Tuning a nanobody against a Micromonospora flavin reductase

The target was a Micromonospora protein annotated as a flavin reductase, possibly just one domain of it. The site was a largely helical surface with a loop residue at either side. The binder was a nanobody, numbered sequentially along its chain rather than by an antibody scheme. All structures and binding effects here were computed, not measured.

Target sequence: MSRPPRPHEPMRPLWRCRACGAQWPCQPARLSLLVQYRHDRAGLLVYLATVMSEAAAQLGQLGGPVRPAELTERFLTWARARD

Starting nanobody: EVQLVESGGGLVQPGGSLRLSCAASGRTSSIFIQAWFRQAPGQEREFVAGILVGFGILLYADSVRGRFTNSRDNSKNTLYLQMNSLRAEDTAVYYCAAIEARDAPDFRSSSAVDYWGQGTLVTVSS

In silico complex, binder last:
Amino acid sequence: MSRPPRPHEPMRPLWRCRACGAQWPCQPARLSLLVQYRHDRAGLLVYLATVMSEAAAQLGQLGGPVRPAELTERFLTWARARD
Amino acid sequence: EVQLVESGGGLVQPGGSLRLSCAASGRTSSIFIQAWFRQAPGQEREFVAGILVGFGILLYADSVRGRFTNSRDNSKNTLYLQMNSLRAEDTAVYYCAAIEARDAPDFRSSSAVDYWGQGTLVTVSS
Repeated sequence: MSRPPRPHEPMRPLWRCRACGAQWPCQPARLSLLVQYRHDRAGLLVYLATVMSEAAAQLGQLGGPVRPAELTERFLTWARARD
Repeated sequence: EVQLVESGGGLVQPGGSLRLSCAASGRTSSIFIQAWFRQAPGQEREFVAGILVGFGILLYADSVRGRFTNSRDNSKNTLYLQMNSLRAEDTAVYYCAAIEARDAPDFRSSSAVDYWGQGTLVTVSS
């Protein structure tokens, strides 16, 4: 069965990738976002902070642990790490 | 409601430095971004620098990167702007701004701002 060329979008409320099933943002989503925001790192960080807040709320409602350091690493750290 | 009070503006020569302060009070827990905008005569308000409160992520306009430094004292809810290597084109009224959380705010647009301070004048002139 052919798989459509589907963007790596988050599936709410579990925040897994709709295309590959990994935790969102998956590696392809991270690369796509870095390309999309290549001239606007500040915009990327604001976007990611916004979706991290949404994800924290939704994952917390499902009863899972909501650990700020883990969420920061998942959503933000890979976008900030450049000298 | 959030109140913002700026201070630190003044007259300075090109190459000089100034430090601006913006104290926030009221419902400060609702602030997602605390920022500086500026408005030169005949121009629109433009984003200068900001911080994602709670995340500690610093945001800068390209025109000031490397010359201006943001910092925030979270215990005082006070945003600082250290302005170095000032140029004539930095002359403007500097406004403190607060943006509450929403879906991916366009933080560079003045229309995204929920609360403004009164402004403080910075004049860079020889």

Every swap was in the binder and was made on the baseline, meaning the best design up to that point.

1. F32L+F55W+I57M changed three residues: F32 in CDR1 lay on target A49, while in CDR2, F55 covered target A49, M52 and L76, and I57 met target L45, L76 and R80. The variant was predicted to associate far less readily than the baseline. No reliable pose emerged, so blame could not be assigned.

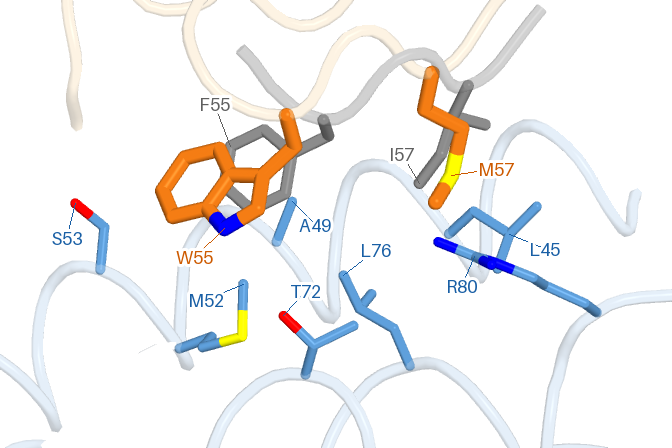
F55W and I57M near target L45, A49, M52, L76 and R80, with old side chains gray, new ones orange and target residues blue. Throughout, dashed lines are the polar contacts of just the one model drawn; the text goes by what most predictions agree on, which may be fewer bonds.

2. R102Q+F107K altered CDR3, where R102 grazed target T50 and F107 rested on target A42 and V46. This was likely a far poorer binder, and it had no dependable pose. Lysine's charge plausibly suited that nonpolar patch badly, though it was not tested alone.

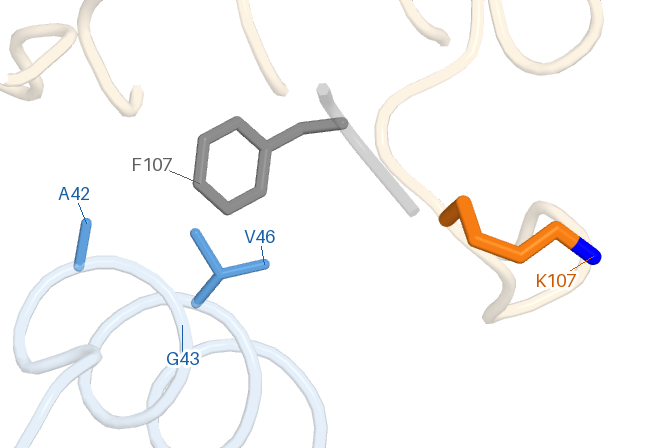
F107K laid onto the earlier pose, beside target A42, G43 and V46.

3. F32W+F55S enlarged one ring touching target A49 and removed the other, which also reached target M52 and L76. The predicted result was far worse binding. The pose was uncertain, but serine would probably have left that greasy surface uncovered.

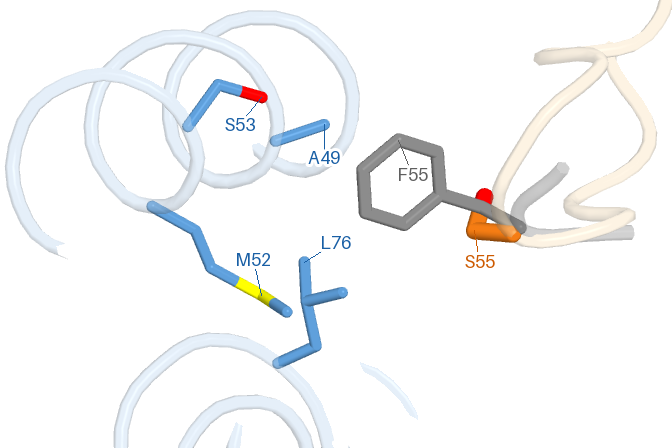
F55S laid onto the earlier pose, near target A49, M52 and L76.

4. A101I enlarged a CDR3 residue with no steady target contact. Against the target, it made for a better predicted binder and became the baseline. I101 only brushed target S53, and binder I57 lost target L76, so the contacts did not really explain the gain.

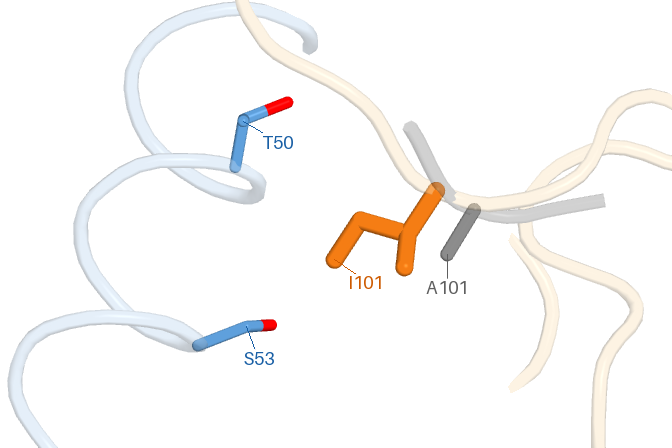
A101I beside target T50 and S53.

5. L52Y+F55L+P105I replaced L52 (CDR2) and P105 (CDR3), both against target V46, along with F55 over target A49, M52 and L76. Here modelled binding fell sharply, with no trustworthy pose. Tyrosine may have crowded target V46, but any of the three could have contributed.

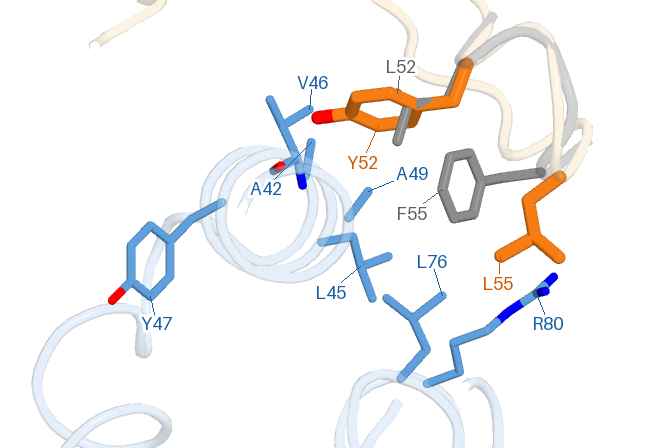
F55L and L52Y laid onto the earlier pose, near target L45, V46, A49 and L76.

6. F55W, now alone, enlarged the ring on target A49, M52 and L76. The variant was predicted to associate less readily than the baseline. W55 kept all three partners and binder L52 gained target A49, so lost contacts were not the explanation. Perhaps the larger indole fitted less comfortably.

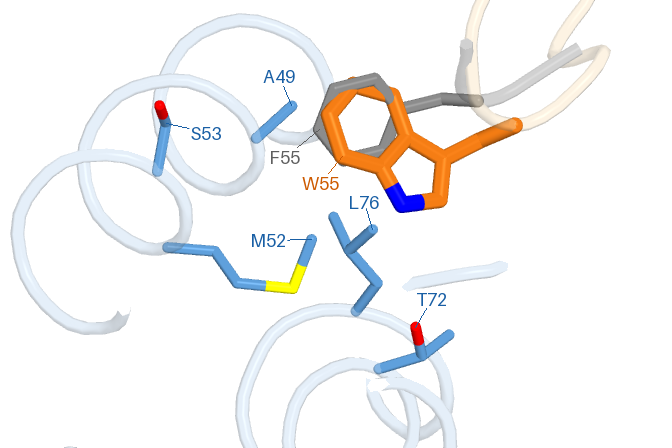
F55W against target A49, M52 and L76.

7. F55S+R108N removed the ring on target A49, M52 and L76 and the CDR3 arginine salt-bridged to target D40. The pair was likely a far poorer binder. No convincing pose formed, presumably because nonpolar packing and a charge pair were given up together.

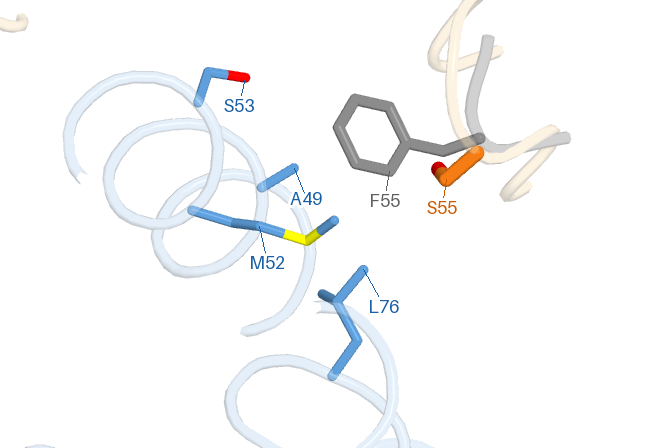
F55S on the earlier design's pose, with target A49, M52, S53 and L76.

8. G54D+P105L+S110A changed P105, on target V46, and two residues without steady contacts, G54 in CDR2 and S110 in CDR3. On prediction, this variant bound worse. L105 merely grazed target V46. Binder F55 gained a backbone hydrogen bond to target R80 and I101 reached target T50, but binder F32 lost target A49 and T50, and L52 lost target V46. Those losses may have outweighed the gains.

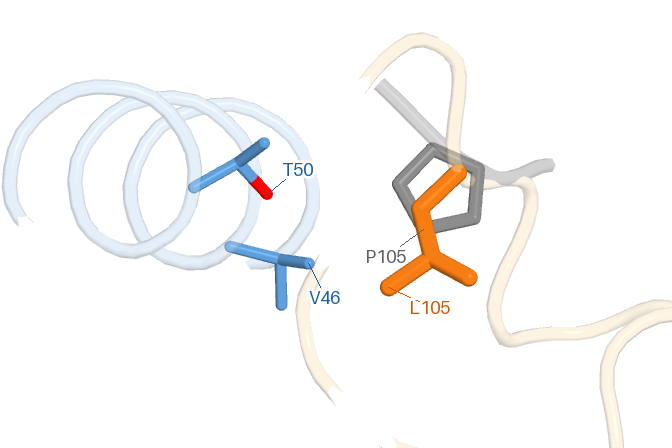
P105L near target V46 and T50.

9. F32L+L52F+L59P changed F32, on target A49 and T50, L52, on target V46, and L59 in CDR2, on target A42 and V46. Together they made for a far worse predicted binder, with no settled pose. Proline might have distorted the strand around position 59, though the swaps could not be separated.

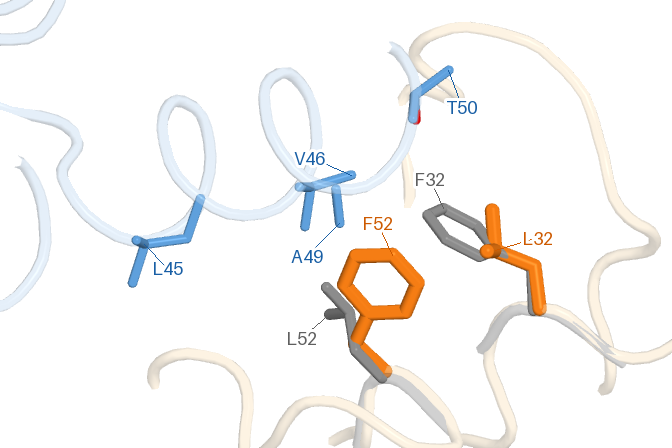
L52F and F32L laid onto the earlier pose, near target L45, V46, A49 and T50.

10. F32D+P105I replaced the ring on target A49 and T50 and the proline on target V46. Here predicted binding dropped steeply, and the pose was unreliable. Burying aspartate against nonpolar surface would be costly, making it a reasonable suspect.

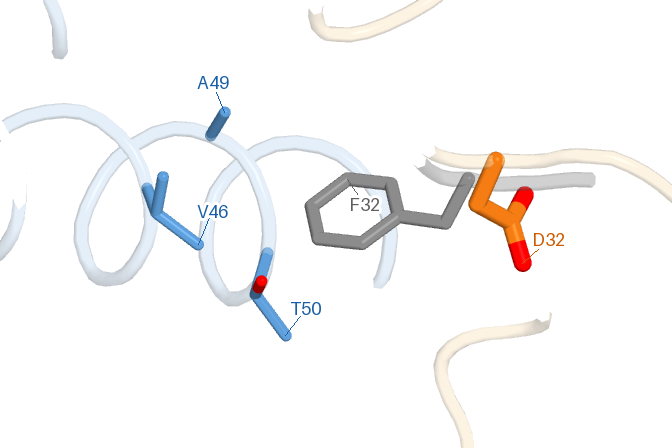
F32D near target V46, A49 and T50.

11. D103N+P105L+S110A changed three CDR3 residues: D103 sat near the like-charged target E54, P105 lay on target V46, and S110 had no steady partner. The variant was predicted to associate more readily and became the baseline. N103 made no steady contact, and L105 met target Y47. Binder I101 gained target A49 and T50, and F55 made a backbone hydrogen bond to target R80, while binder F32 lost target A49 and T50, and F107 lost target A42. Trial 8 had shared two of these swaps, so relief of charge repulsion was a plausible reason, although omitting G54D could also have mattered.

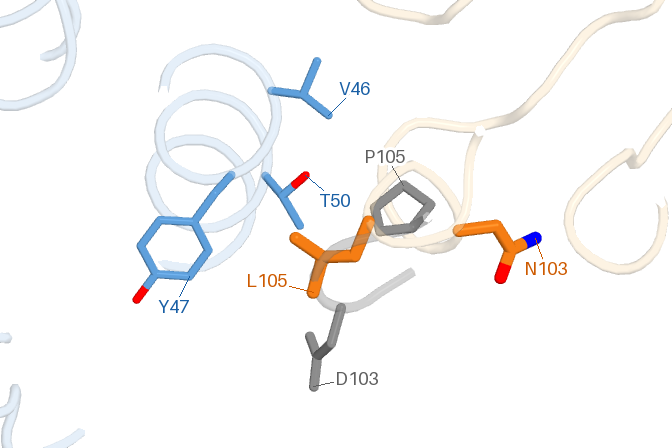
P105L and D103N near target V46, Y47 and T50.

12. G54D+F55I changed the noncontacting G54 and its neighbor F55, which covered target A49, M52 and L76 and hydrogen-bonded through its backbone to target R80. This was likely a better binder, and it became the baseline. D54 had no steady partner, while I55 kept the packing without the hydrogen bond. Binder F32 regained target A49 and T50, and L52 gained target A49, though I101 lost target A49 and S53. The compact isoleucine may have let its neighbors settle closer, but neither swap was isolated.

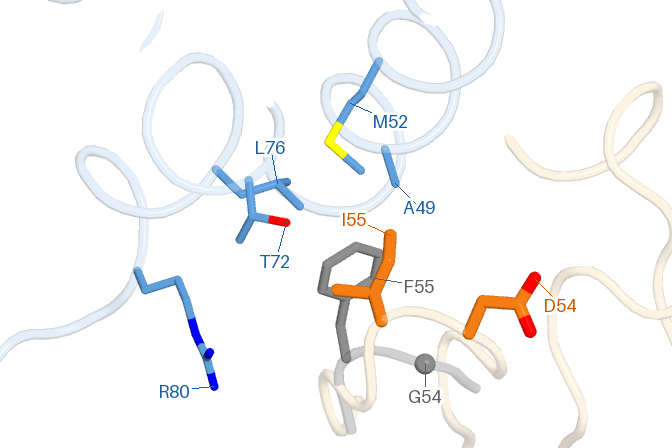
F55I and G54D near target A49, M52, L76 and R80.

13. L52N+F107N put polar amides in place of L52, on target V46 and A49, and F107, on target A42 and V46. The prediction was that it bound far worse. No credible pose remained, probably because target V46 lost two nonpolar partners at once.

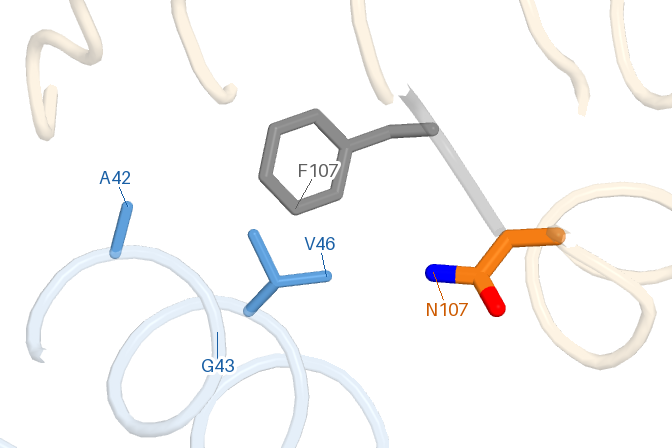
F107N laid onto the earlier pose, beside target A42, G43 and V46.

14. F107L alone replaced the ring on target A42 and V46. It made for a far worse predicted binder, without a reliable pose. Hydrophobicity alone was apparently not enough; a broad, flat ring may have been needed over the small target residues A42 and G43.

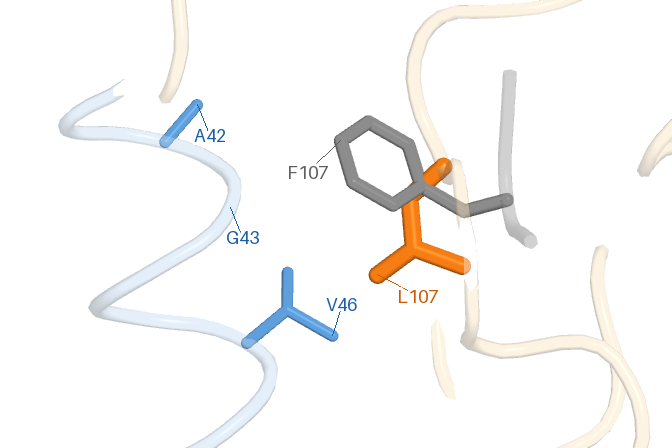
F107L beside target A42, G43 and V46.

15. F32T+L52Q changed F32, on target A49 and T50, and L52, on target V46 and A49. Here computed binding fell heavily. T32 had no steady contact, and Q52 just skimmed target A49. Binder I33, I55 and I57 also lost target V46, M52 and L76, respectively, suggesting that the whole nonpolar cluster had loosened.

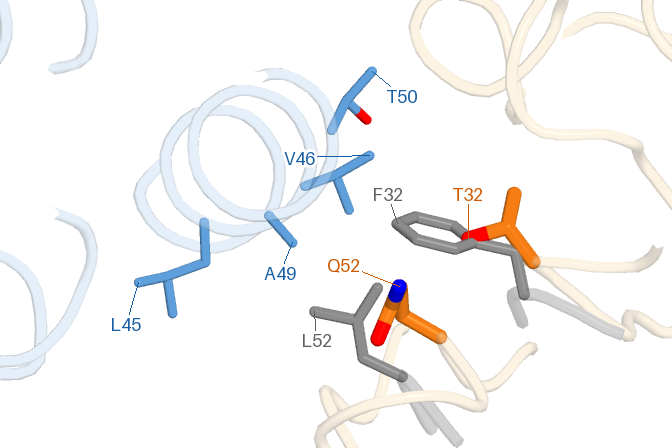
L52Q and F32T near target L45, V46, A49 and T50.

16. F107Y added a hydroxyl to the ring on target A42 and V46. The variant was predicted to associate about as readily as the baseline, which stayed in place. Y107 kept target V46 but not A42, and binder I33 and I57 lost target V46 and L76, respectively. Set against trial 14, this suggested that the aromatic ring was what mattered.

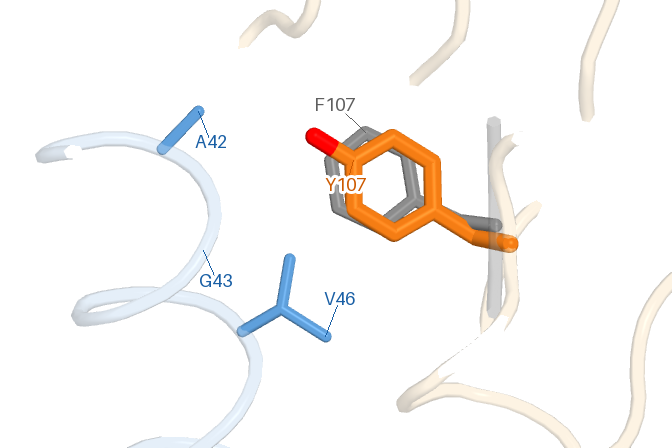
F107Y beside target A42, G43 and V46.

17. F32L alone shrank the side chain on target A49 and T50. It was likely a poorer binder than the baseline. L32 kept only target A49, which binder I55 lost, while binder L52 gained target L45. Leucine seemed too small to span both of the ring's partners.

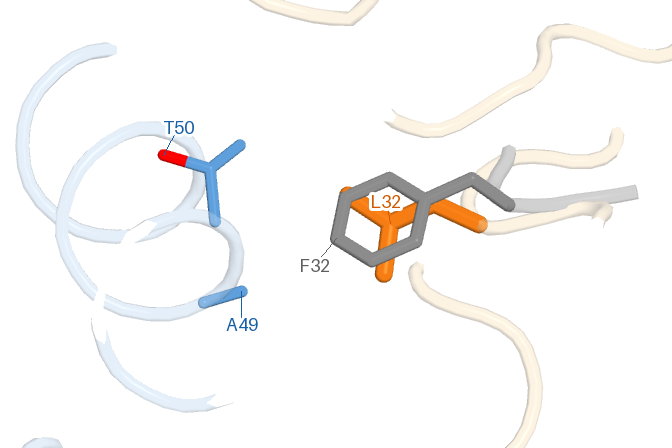
F32L beside target A49 and T50.

18. F32Y+I55L+R108L changed F32, on target A49 and T50, I55, on target A49, M52 and L76, and R108, paired with target D40. As modelled, this variant bound far worse and had no dependable pose. Losing the salt bridge was one plausible cause, but the other swaps could not be cleared.

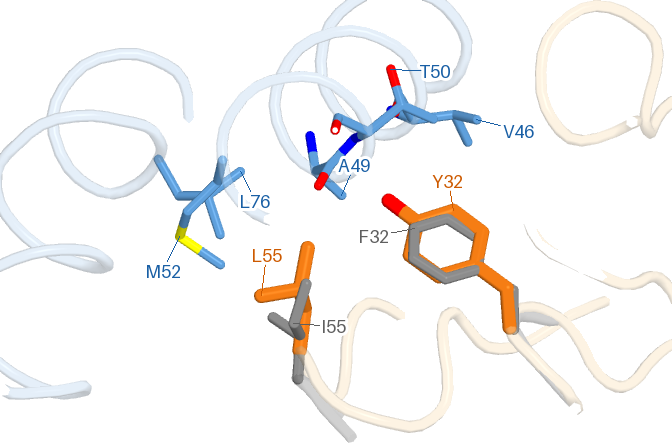
I55L and F32Y laid onto the earlier pose, near target A49, T50, M52 and L76.

19. L59V+L105I put beta-branched residues in place of L59, on target A42 and V46, and L105, on target Y47. They made for a worse predicted binder. I105 kept target Y47 and added T50, but V59 lost target V46 and binder L52 lost target A49. Valine's shorter reach may have been responsible.

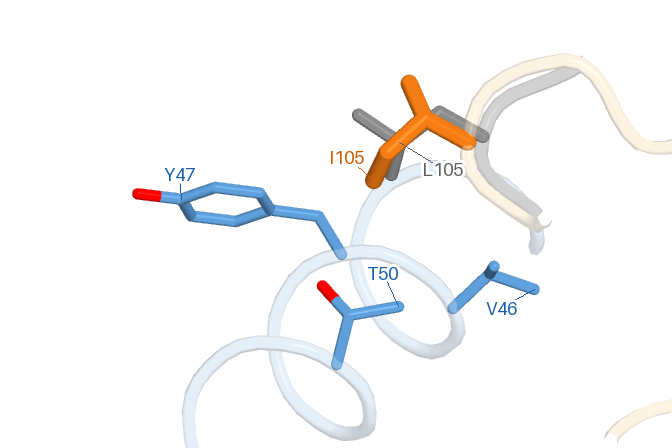
L105I near target V46, Y47 and T50.

The best design overall came from trial 12 and carried G54D+F55I+A101I+D103N+P105L+S110A. It was predicted to bind far better than the start, with a confidently modelled interface.

Final nanobody: EVQLVESGGGLVQPGGSLRLSCAASGRTSSIFIQAWFRQAPGQEREFVAGILVDIGILLYADSVRGRFTNSRDNSKNTLYLQMNSLRAEDTAVYYCAAIEIRNALDFRSASAVDYWGQGTLVTVSS

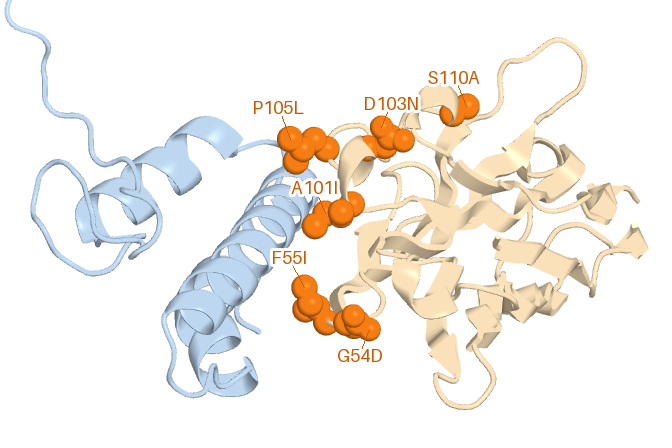
The final complex, with the target pale blue, the binder pale orange and side chains that differ from the start as orange spheres.

Overall, the predictions favored close nonpolar packing around target V46 and A49. The clearest preferences in the binder were an aromatic ring at 107 (phenylalanine or tyrosine) by target V46, phenylalanine over leucine at 32 across target A49 and T50, and isoleucine over alanine at 101, which ended up on target T50. Position 55 did best with a hydrophobe smaller than tryptophan on target A49, M52 and L76, ultimately isoleucine alongside D54.

Binder I33, L52 and L59 completed the packing on target V46, with I57 on target L45, L76 and R80, and L105 on target Y47. At the edges, the predictions favored keeping binder R108 opposite target D40 and a neutral residue at 103 near target E54, though neither was tested alone. They argued against polar or charged side chains in the nonpolar cluster, against dropping the ring at 32 or 107, and against assuming that one hydrophobe could stand in for another.